Mutating a nanobody against a complex I assembly factor

A glutamate stood out at the chosen site on NADH dehydrogenase [ubiquinone] 1 alpha subcomplex assembly factor 3 from Pseudomonadota: it placed a negative charge on a strand, beside a greasy patch bordered by arginines. All structures and binding effects described here came from computation, and none was measured.

Target sequence: MHIQQDETTATYQIKRYEPGKIWINEACYEQSVIIRPHQLIVPWEPNQFADLTTRHFESLYDNKPDILLLGTGEISAIPSDDLLQELWQKGIGIEFMDSRRACFTYTVLAAEERNVAACIIIQ

Starting nanobody (VHH): QVQLQESGGGLVQAGGSLRLSCAASGSISDFLLATWYRQAPGKQREWVATMFGSGLTLYASSVEGRFTLSRDNAKNTVYLQMNSLKPEDTAVYYCNLLKGEQLYWGQGTQVTVSS

Predicted starting complex, target first:
């Protein structure tokens, strides 16, 4: 049985990822991004995981996704308990992984038409 | 390569229960997503439930409260417990698994709920 994994109505699609670069639609970006099926925010200020604070997620507060992914850069990293607690107090739980895996996970979820956002550090 | 095999489908009366299994041929301890879908004849595929590698579970509103995901890493298996089944739950159920950079699919198992 064949299920159409690549079919999507999303305005913004991740096409390729390399260290330091992300291709979204026809454009290549060398800055961190927040991507949703119908919204792209570039640049997203952080360019490394250590700089993340709760203010970097403020654009999501008024229209929270069901699924929030955090791409932590080239190396998978775990957010501090303090950062996770502050986000939970704002009503945001995150799934975190390295940025390459975040791109693949986002692409699968977006193709399923899920209410997903990915905050992806490009470094 | 990982191969997936669904099992546990069958015919059940409305109000009954079934447990579906999605057994992998290799380790699942590092999966990113494990997802169940269903497709009834003549309808589009419908998302049912997703488990993240972290253990977070999400359910479609049509099944929330009745279906439960779980995993057993020792058996390389993800389960979908389906309770309070309705005729509308009749479909072929498919699992997939996102591991690394690859998405793996099973072949599906039929669930039929009679009234």
């Amino acid at each position: 049985m064949h299920i159409q994994q690549d079919e999507t109505t999303a305005t913004y699609q991740i096409k390729r990822y390399e260290p330091g670069k992300i291709w979204i639609n026809e454009a290549c970006y060398e800055q961190s991004v927040i991507i949703r099926p119908h919204q792209l925010i570039v640049p997203w200020e952080p360019n490394q995981f250590a700089d993340l604070t709760t203010r970097h997620f403020e654009s999501l507060y008024d229209n929270k996704p069901d699924i929030l992914l955090l791409g932590t850069g080239e190396i998978s990293a775990i957010p501090s308990d303090d950062l996770l607690q502050e986000l939970w107090q704002k009503g945001i739980g995150i799934e975190f992984m390295d940025s390459r895996r975040a791109c693949f996970t986002y692409t699968v979820l977006a193709a399923e038409e899920r209410n997903v956002a990915a905050c992806i550090i490009i470094q | 390569q990982v191969q997936l095999q669904e099992s546990g489908g069958g015919l059940v009366q409305a109000g009954g229960s079934l447990r579906l299994s999605c057994a992998a041929s290799g380790s699942i301890s590092d999966f990113l997503l494990a997802t169940w879908y269903r497709q009834a004849p003549g309808k589009q595929r419908e998302w049912v439930a997703t488990m993240f590698g972290s253990g977070l579970t999400l359910y479609a509103s049509s099944v929330e409260g009745r279906f439960t995901l779980s995993r057993d890493n020792a058996k390389n298996t993800v389960y979908l417990q389906m309770n309070s089944l309705k005729p509308e739950d009749t479909a072929v159920y498919y699992c997939n698994l996102l591991k690394g950079e690859q998405l793996y699919w099973g072949q599906g198992t039929q669930v039929t709920v009679s009234s």

Numbering runs sequentially along each chain, without an antibody scheme, and mutations always refer to the nanobody. At the start, its CDR2 loop covered that glutamate, Glu95, and the target's Ile67 and Leu109. CDR1 and CDR3 lay along the target helix carrying Arg100, Arg101, Phe104, Thr105 and Val108, while the framework met the target's Glu112 and Arg114. Each candidate was made from the best design so far and compared with it.

The T50V mutation was predicted to compromise affinity. The nanobody's Thr50 had hydrogen-bonded to the target's Arg114. Valine has a similar shape but no hydroxyl, and it made no lasting contact, which may explain the loss.

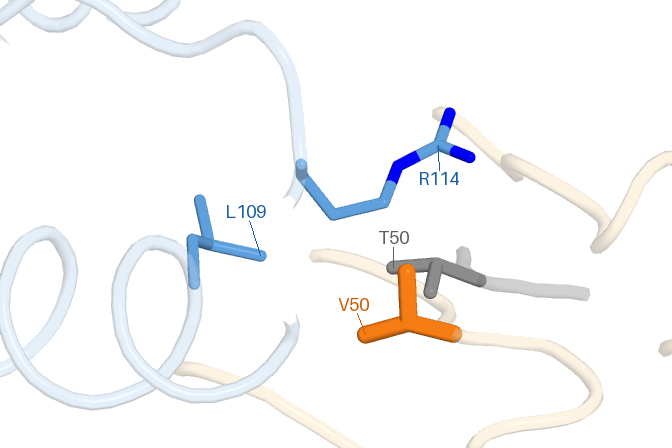
T50V near the target's Leu109 and Arg114, with the old side chain in gray, the new one in orange and target residues in blue. In every panel, a dashed line is a polar contact in that particular model; a bond that most other predictions lack is treated as absent in the text.

Think of F52L, L58Y and L103V together as a predicted downgrade. Leucine at 52 kept the target's Glu95 but lost Ile67 and Leu109, which the larger ring had reached. The new tyrosine hydrogen-bonded to the target's Asp66 backbone, and position 103 still only grazed Val108. The shrunken hydrophobic contact was a plausible cause.

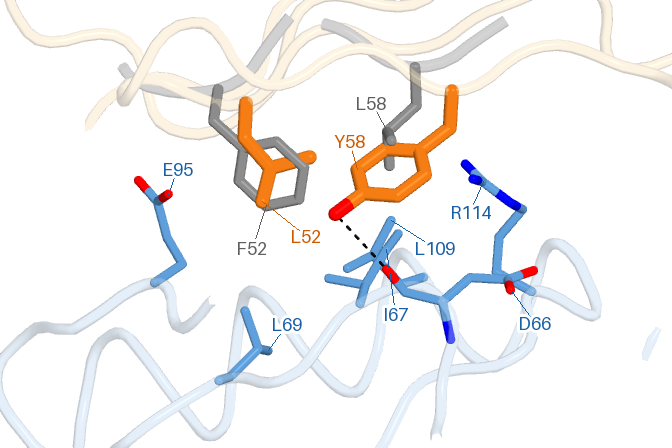
F52L and L58Y with the target's Asp66, Ile67, Glu95 and Leu109.

Against the starting design, L32D, F52L and L56M gave stronger predicted binding. Aspartate replaced a simple contact with the target's Arg101 by a salt bridge. Position 52 again lost reach, and methionine left the target's Glu95 to brush Asp66. The charge pair may have outweighed those losses, though it was not tested alone here. All three mutations were carried forward.

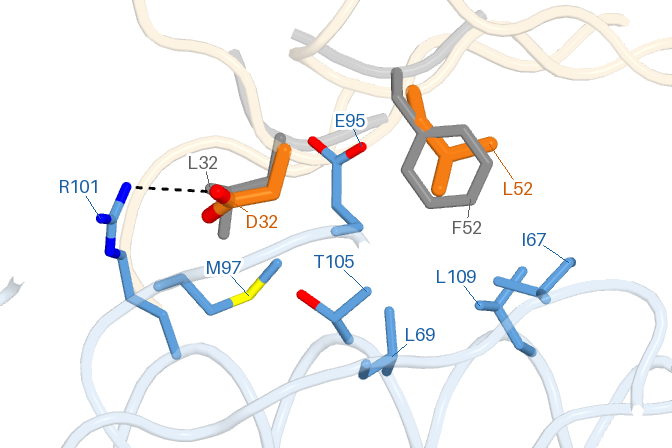
F52L and L32D with the target's Ile67, Glu95, Arg101 and Leu109.

The candidate with L33I, S54Y and E101F came out far worse in the prediction and could not be placed reliably on the target. The original side chains had supplied hydrophobic contact with the target helix, a hydrogen bond to its Glu95 and a salt bridge to its Arg100, respectively. Any of these changes could have mattered.

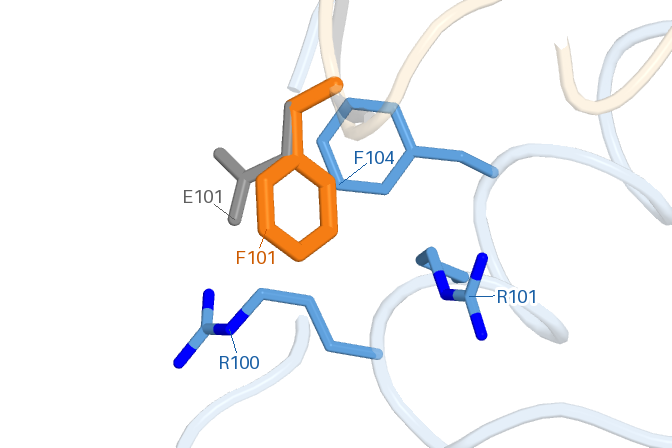
E101F, laid onto the earlier design's pose, by the target's Arg100, Arg101 and Phe104.

With S54R, predicted affinity improved. Arginine gave up serine's side-chain hydrogen bond to the target's Glu95 but kept the backbone one. It also lay against Glu95 and Phe96 and hydrogen-bonded to the Phe96 backbone, so its reach probably helped in this setting. The mutation was kept.

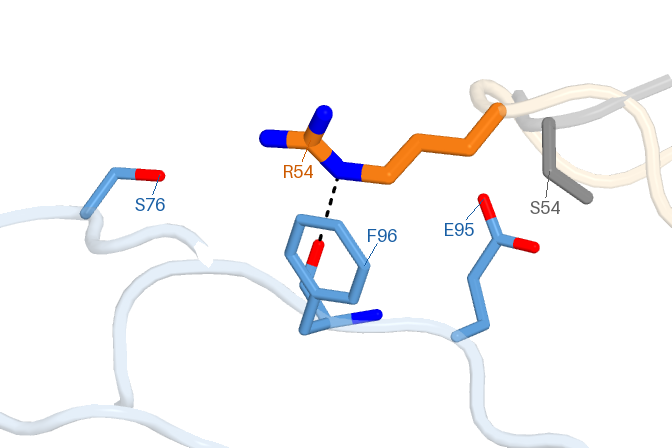
S54R beside the target's Glu95 and Phe96.

Relative to the best design so far, L52F and M56R strengthened the modelled association. The restored ring regained the target's Ile67. Where methionine had rested on the target's Gly93 and Ile94, arginine hydrogen-bonded to the Gly93 backbone and formed a salt bridge with Glu95, which the nanobody's Arg54 no longer touched. Both mutations were kept, and the credit could not be divided.

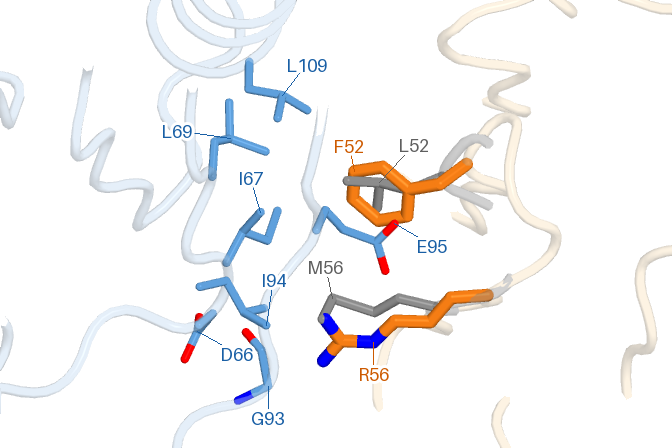
M56R and L52F with the target's Ile67, Gly93, Ile94 and Glu95.

The D32L, L33V and R54S mutations lowered predicted affinity. Leucine could not keep the salt bridge to the target's Arg101, and the shorter valine only skimmed Thr105 and Leu109. Serine traded contact with the target's Phe96 for a hydrogen bond to Glu95.

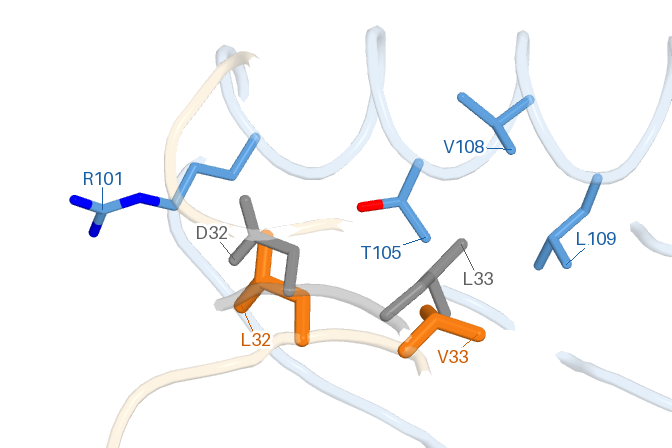
L33V and D32L by the target's Arg101, Thr105, Val108 and Leu109.

D32L alone was also a predicted downgrade. Leucine still lay against the target's Arg101, but the salt bridge was gone and no other contact changed. This isolated position 32 and suggested that its negative charge was what counted.

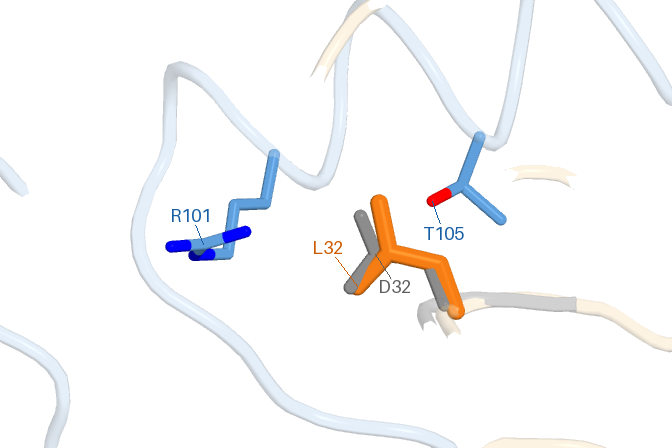
D32L beside the target's Arg101 and Thr105.

Compared with the best design so far, L33Q, L98Y and E101D gave far weaker predicted binding, in a different pose. Glutamine and tyrosine both met the target's Arg101, abandoning the leucines' hold on Val108. The shorter acid lost the target's Arg100 and bonded to Ser76, close to the like-charged Asp98. New hydrogen bonds apparently could not replace the original fit.

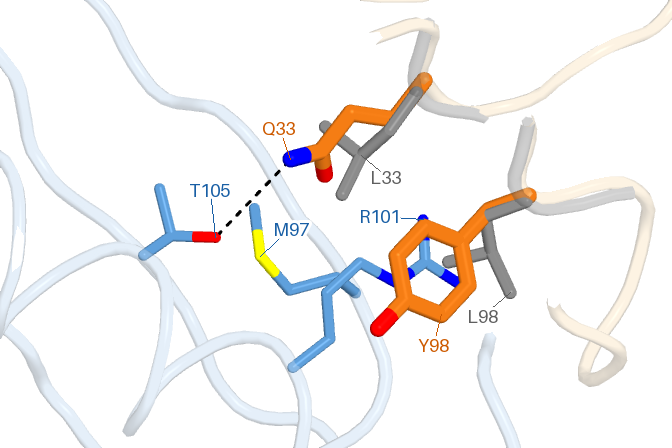
L33Q and L98Y, with the old binder laid onto the new pose, near the target's Met97, Arg101 and Thr105.

The D32P and F52L candidate scored far worse in the prediction, with no trustworthy binding arrangement. Proline removed the charge facing the target's Arg101 and may have constrained CDR1, while leucine removed the ring that had reached Ile67.

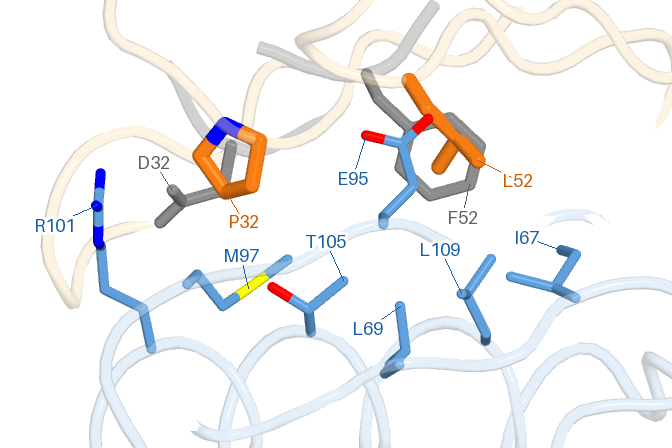
F52L and D32P with the target's Ile67, Glu95 and Arg101.

With D32I, predicted affinity worsened sharply. Isoleucine touched the target's Met97, Arg101 and Thr105, but the Arg101 salt bridge vanished, as did the one between the nanobody's Arg56 and the target's Glu95. Broader hydrophobic contact seemed a poor exchange for charge pairing.

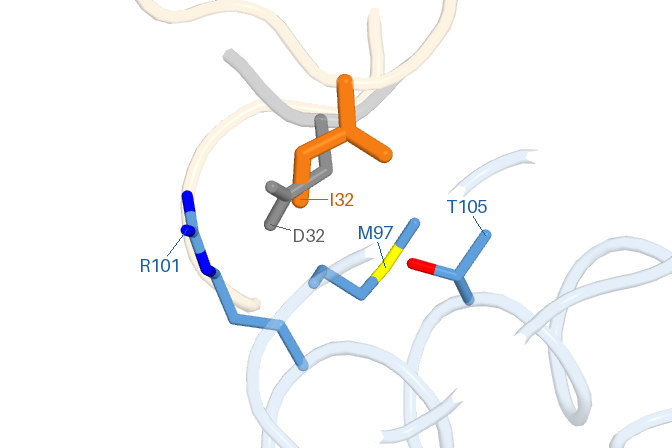
D32I among the target's Met97, Arg101 and Thr105.

F52W and L58V greatly weakened the modelled association, leaving its geometry uncertain. Both original side chains had rested on the target's Ile67. Tryptophan may have been too bulky or valine too short, but no dependable contacts were available to decide.

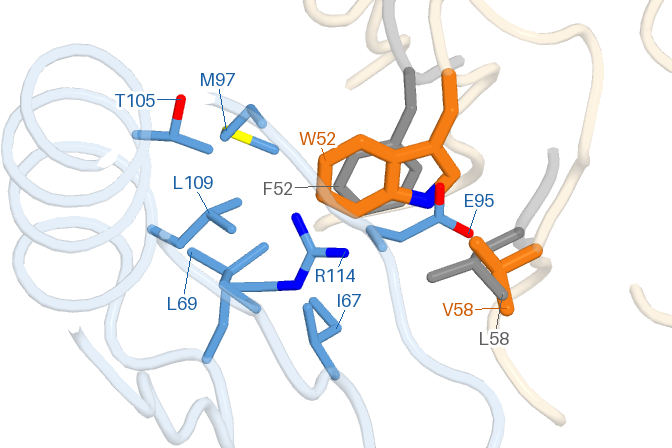
F52W and L58V near the target's Ile67, Leu69, Glu95 and Leu109.

The F52R, L58E and L98D mutations severely compromised predicted affinity, and no convincing complex emerged. Each put a charge where a hydrophobic side chain had met the target's Ile67 or its Thr105 and Val108. Burying unpaired charges is generally costly, which probably applied here.

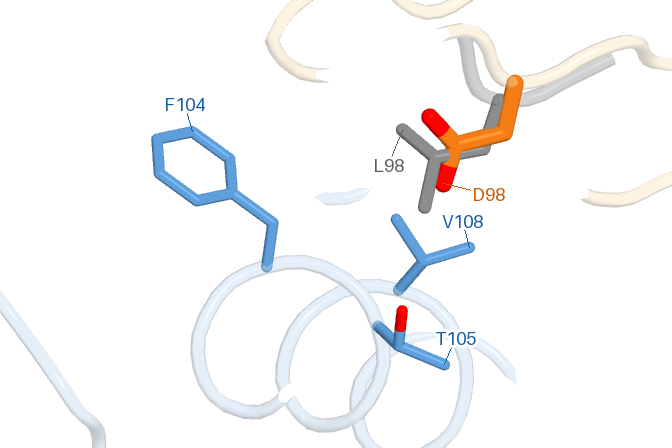
L98D, laid onto the earlier design's pose, by the target's Phe104, Thr105 and Val108.

F52N, E101N and L103T amounted to a large predicted downgrade, again without a dependable pose. Small polar side chains replaced the ring on the target's Ile67, the acid paired with its Arg100 and the leucine on its Val108, so no single cause could be assigned.

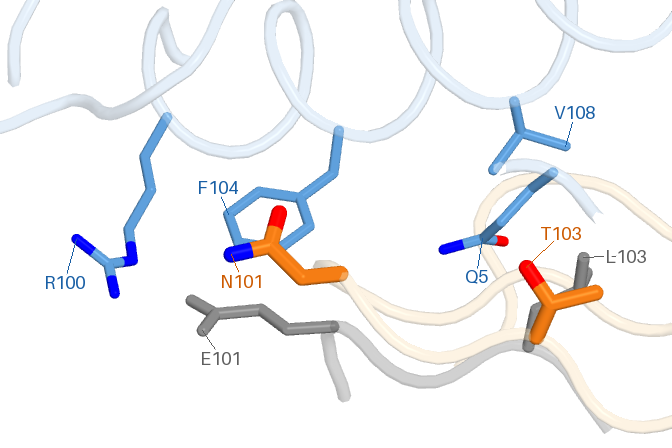
E101N and L103T, laid onto the earlier design's pose, near the target's Arg100, Phe104 and Val108.

Set against the best design so far, L103P gave far weaker predicted binding. Leucine had leaned on the target's Val108, whereas proline held no lasting contact. That seemed a small loss for so large an effect, so proline may also have strained the CDR3 backbone.

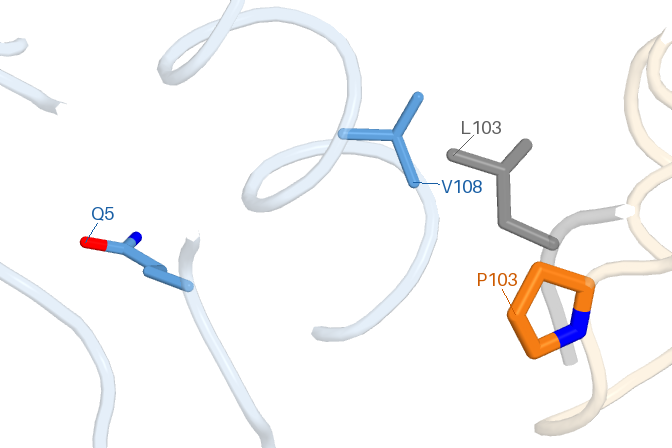
L103P near the target's Gln5 and Val108.

The candidate with A34L, T50S and R54S fared better in the prediction, and its pose shifted. Position 34 stayed clear of the target. Serine at 50 lost the bond to the target's Arg114 and just brushed Leu109, while serine at 54 exchanged Phe96 for a hydrogen bond to Glu95. The nanobody's Phe52 gained the target's Leu69, its Trp47 gained Glu112, and its Arg56 moved its backbone partner from Gly93 to Ile94. The new seating may explain the gain, and it showed that the Arg114 bond was dispensable in this context. All three mutations were kept.

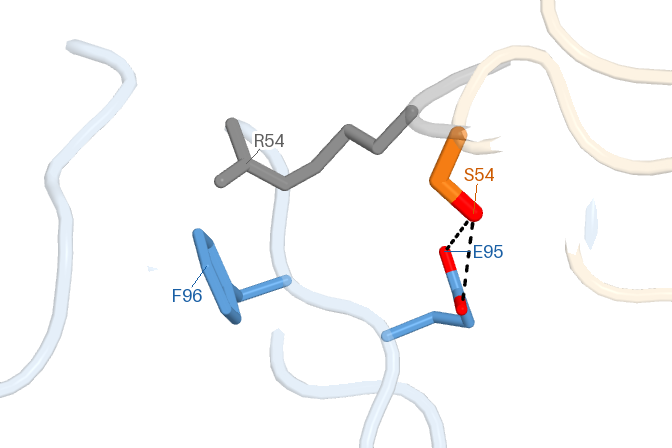
R54S beside the target's Glu95 and Phe96.

With D32L and F52L, predicted affinity fell steeply. The salt bridge to the target's Arg101 disappeared. Phenylalanine had by now spanned the target's Ile67, Leu69, Glu95, Thr105 and Leu109, and leucine retained only Glu95. New hydrogen bonds elsewhere did not appear to compensate.

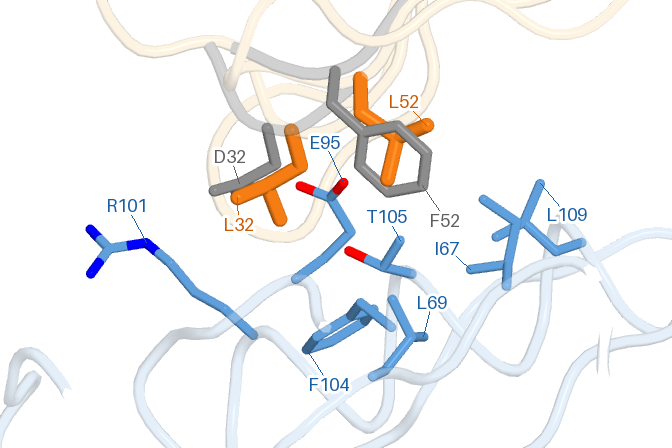
F52L and D32L with the target's Ile67, Leu69, Glu95, Arg101 and Leu109.

L33I, F52L and L98N greatly weakened the modelled association. Isoleucine preserved contact with the target's Val108 and Leu109, but position 52 again retreated to Glu95, and asparagine let go of Phe104 and Thr105. The salt bridge from the nanobody's Glu101 to the target's Arg100 was also lost, suggesting that both CDR2 and CDR3 had loosened.

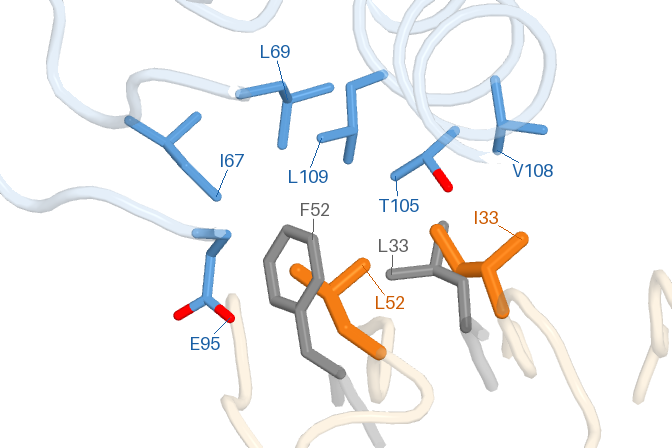
F52L and L33I with the target's Ile67, Leu69, Glu95, Val108 and Leu109.

The best design overall was the candidate that added A34L, T50S and R54S. It differed from the start by L32D, A34L, T50S and L56R, and was predicted to bind far better, with a confidently modelled interface.

Final nanobody: QVQLQESGGGLVQAGGSLRLSCAASGSISDFDLLTWYRQAPGKQREWVASMFGSGRTLYASSVEGRFTLSRDNAKNTVYLQMNSLKPEDTAVYYCNLLKGEQLYWGQGTQVTVSS

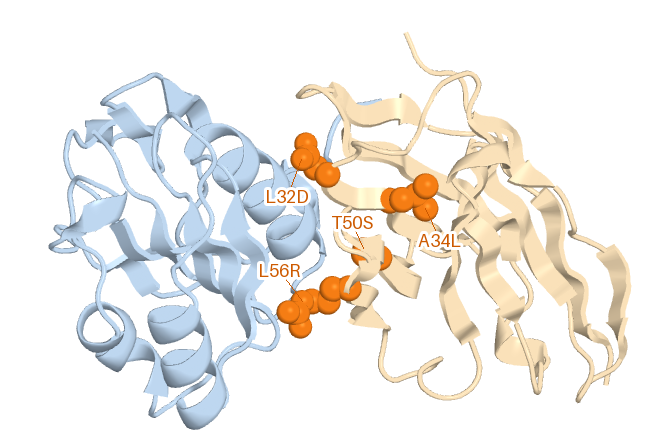
The whole final complex, with the target in pale blue, the nanobody in pale orange and side chains that differ from the start as orange spheres.

For this target, the predictions favor a hydrophobic core ringed by complementary charges. In the core, they favor the nanobody's Phe52 over the target's Ile67, Leu69 and Leu109, supported by leucines at 33, 58 and 98, although that evidence came from combined mutations. At the rim, they favor the nanobody's Asp32 opposite the target's Arg101, the best isolated preference, along with Glu101 opposite Arg100 and Arg56 opposite Glu95. The framework's Tyr37, Arg45 and Trp47 completed the interface around the target's Glu112. Position 54 accepted serine or arginine depending on context.

The predictions argue against hydrophobic residues at 32, proline at 103, valine at 50, and polar or charged replacements in the core. Leucine at 52 appeared in an improved candidate only alongside the new Asp32 salt bridge, so the phenylalanine is the safer choice.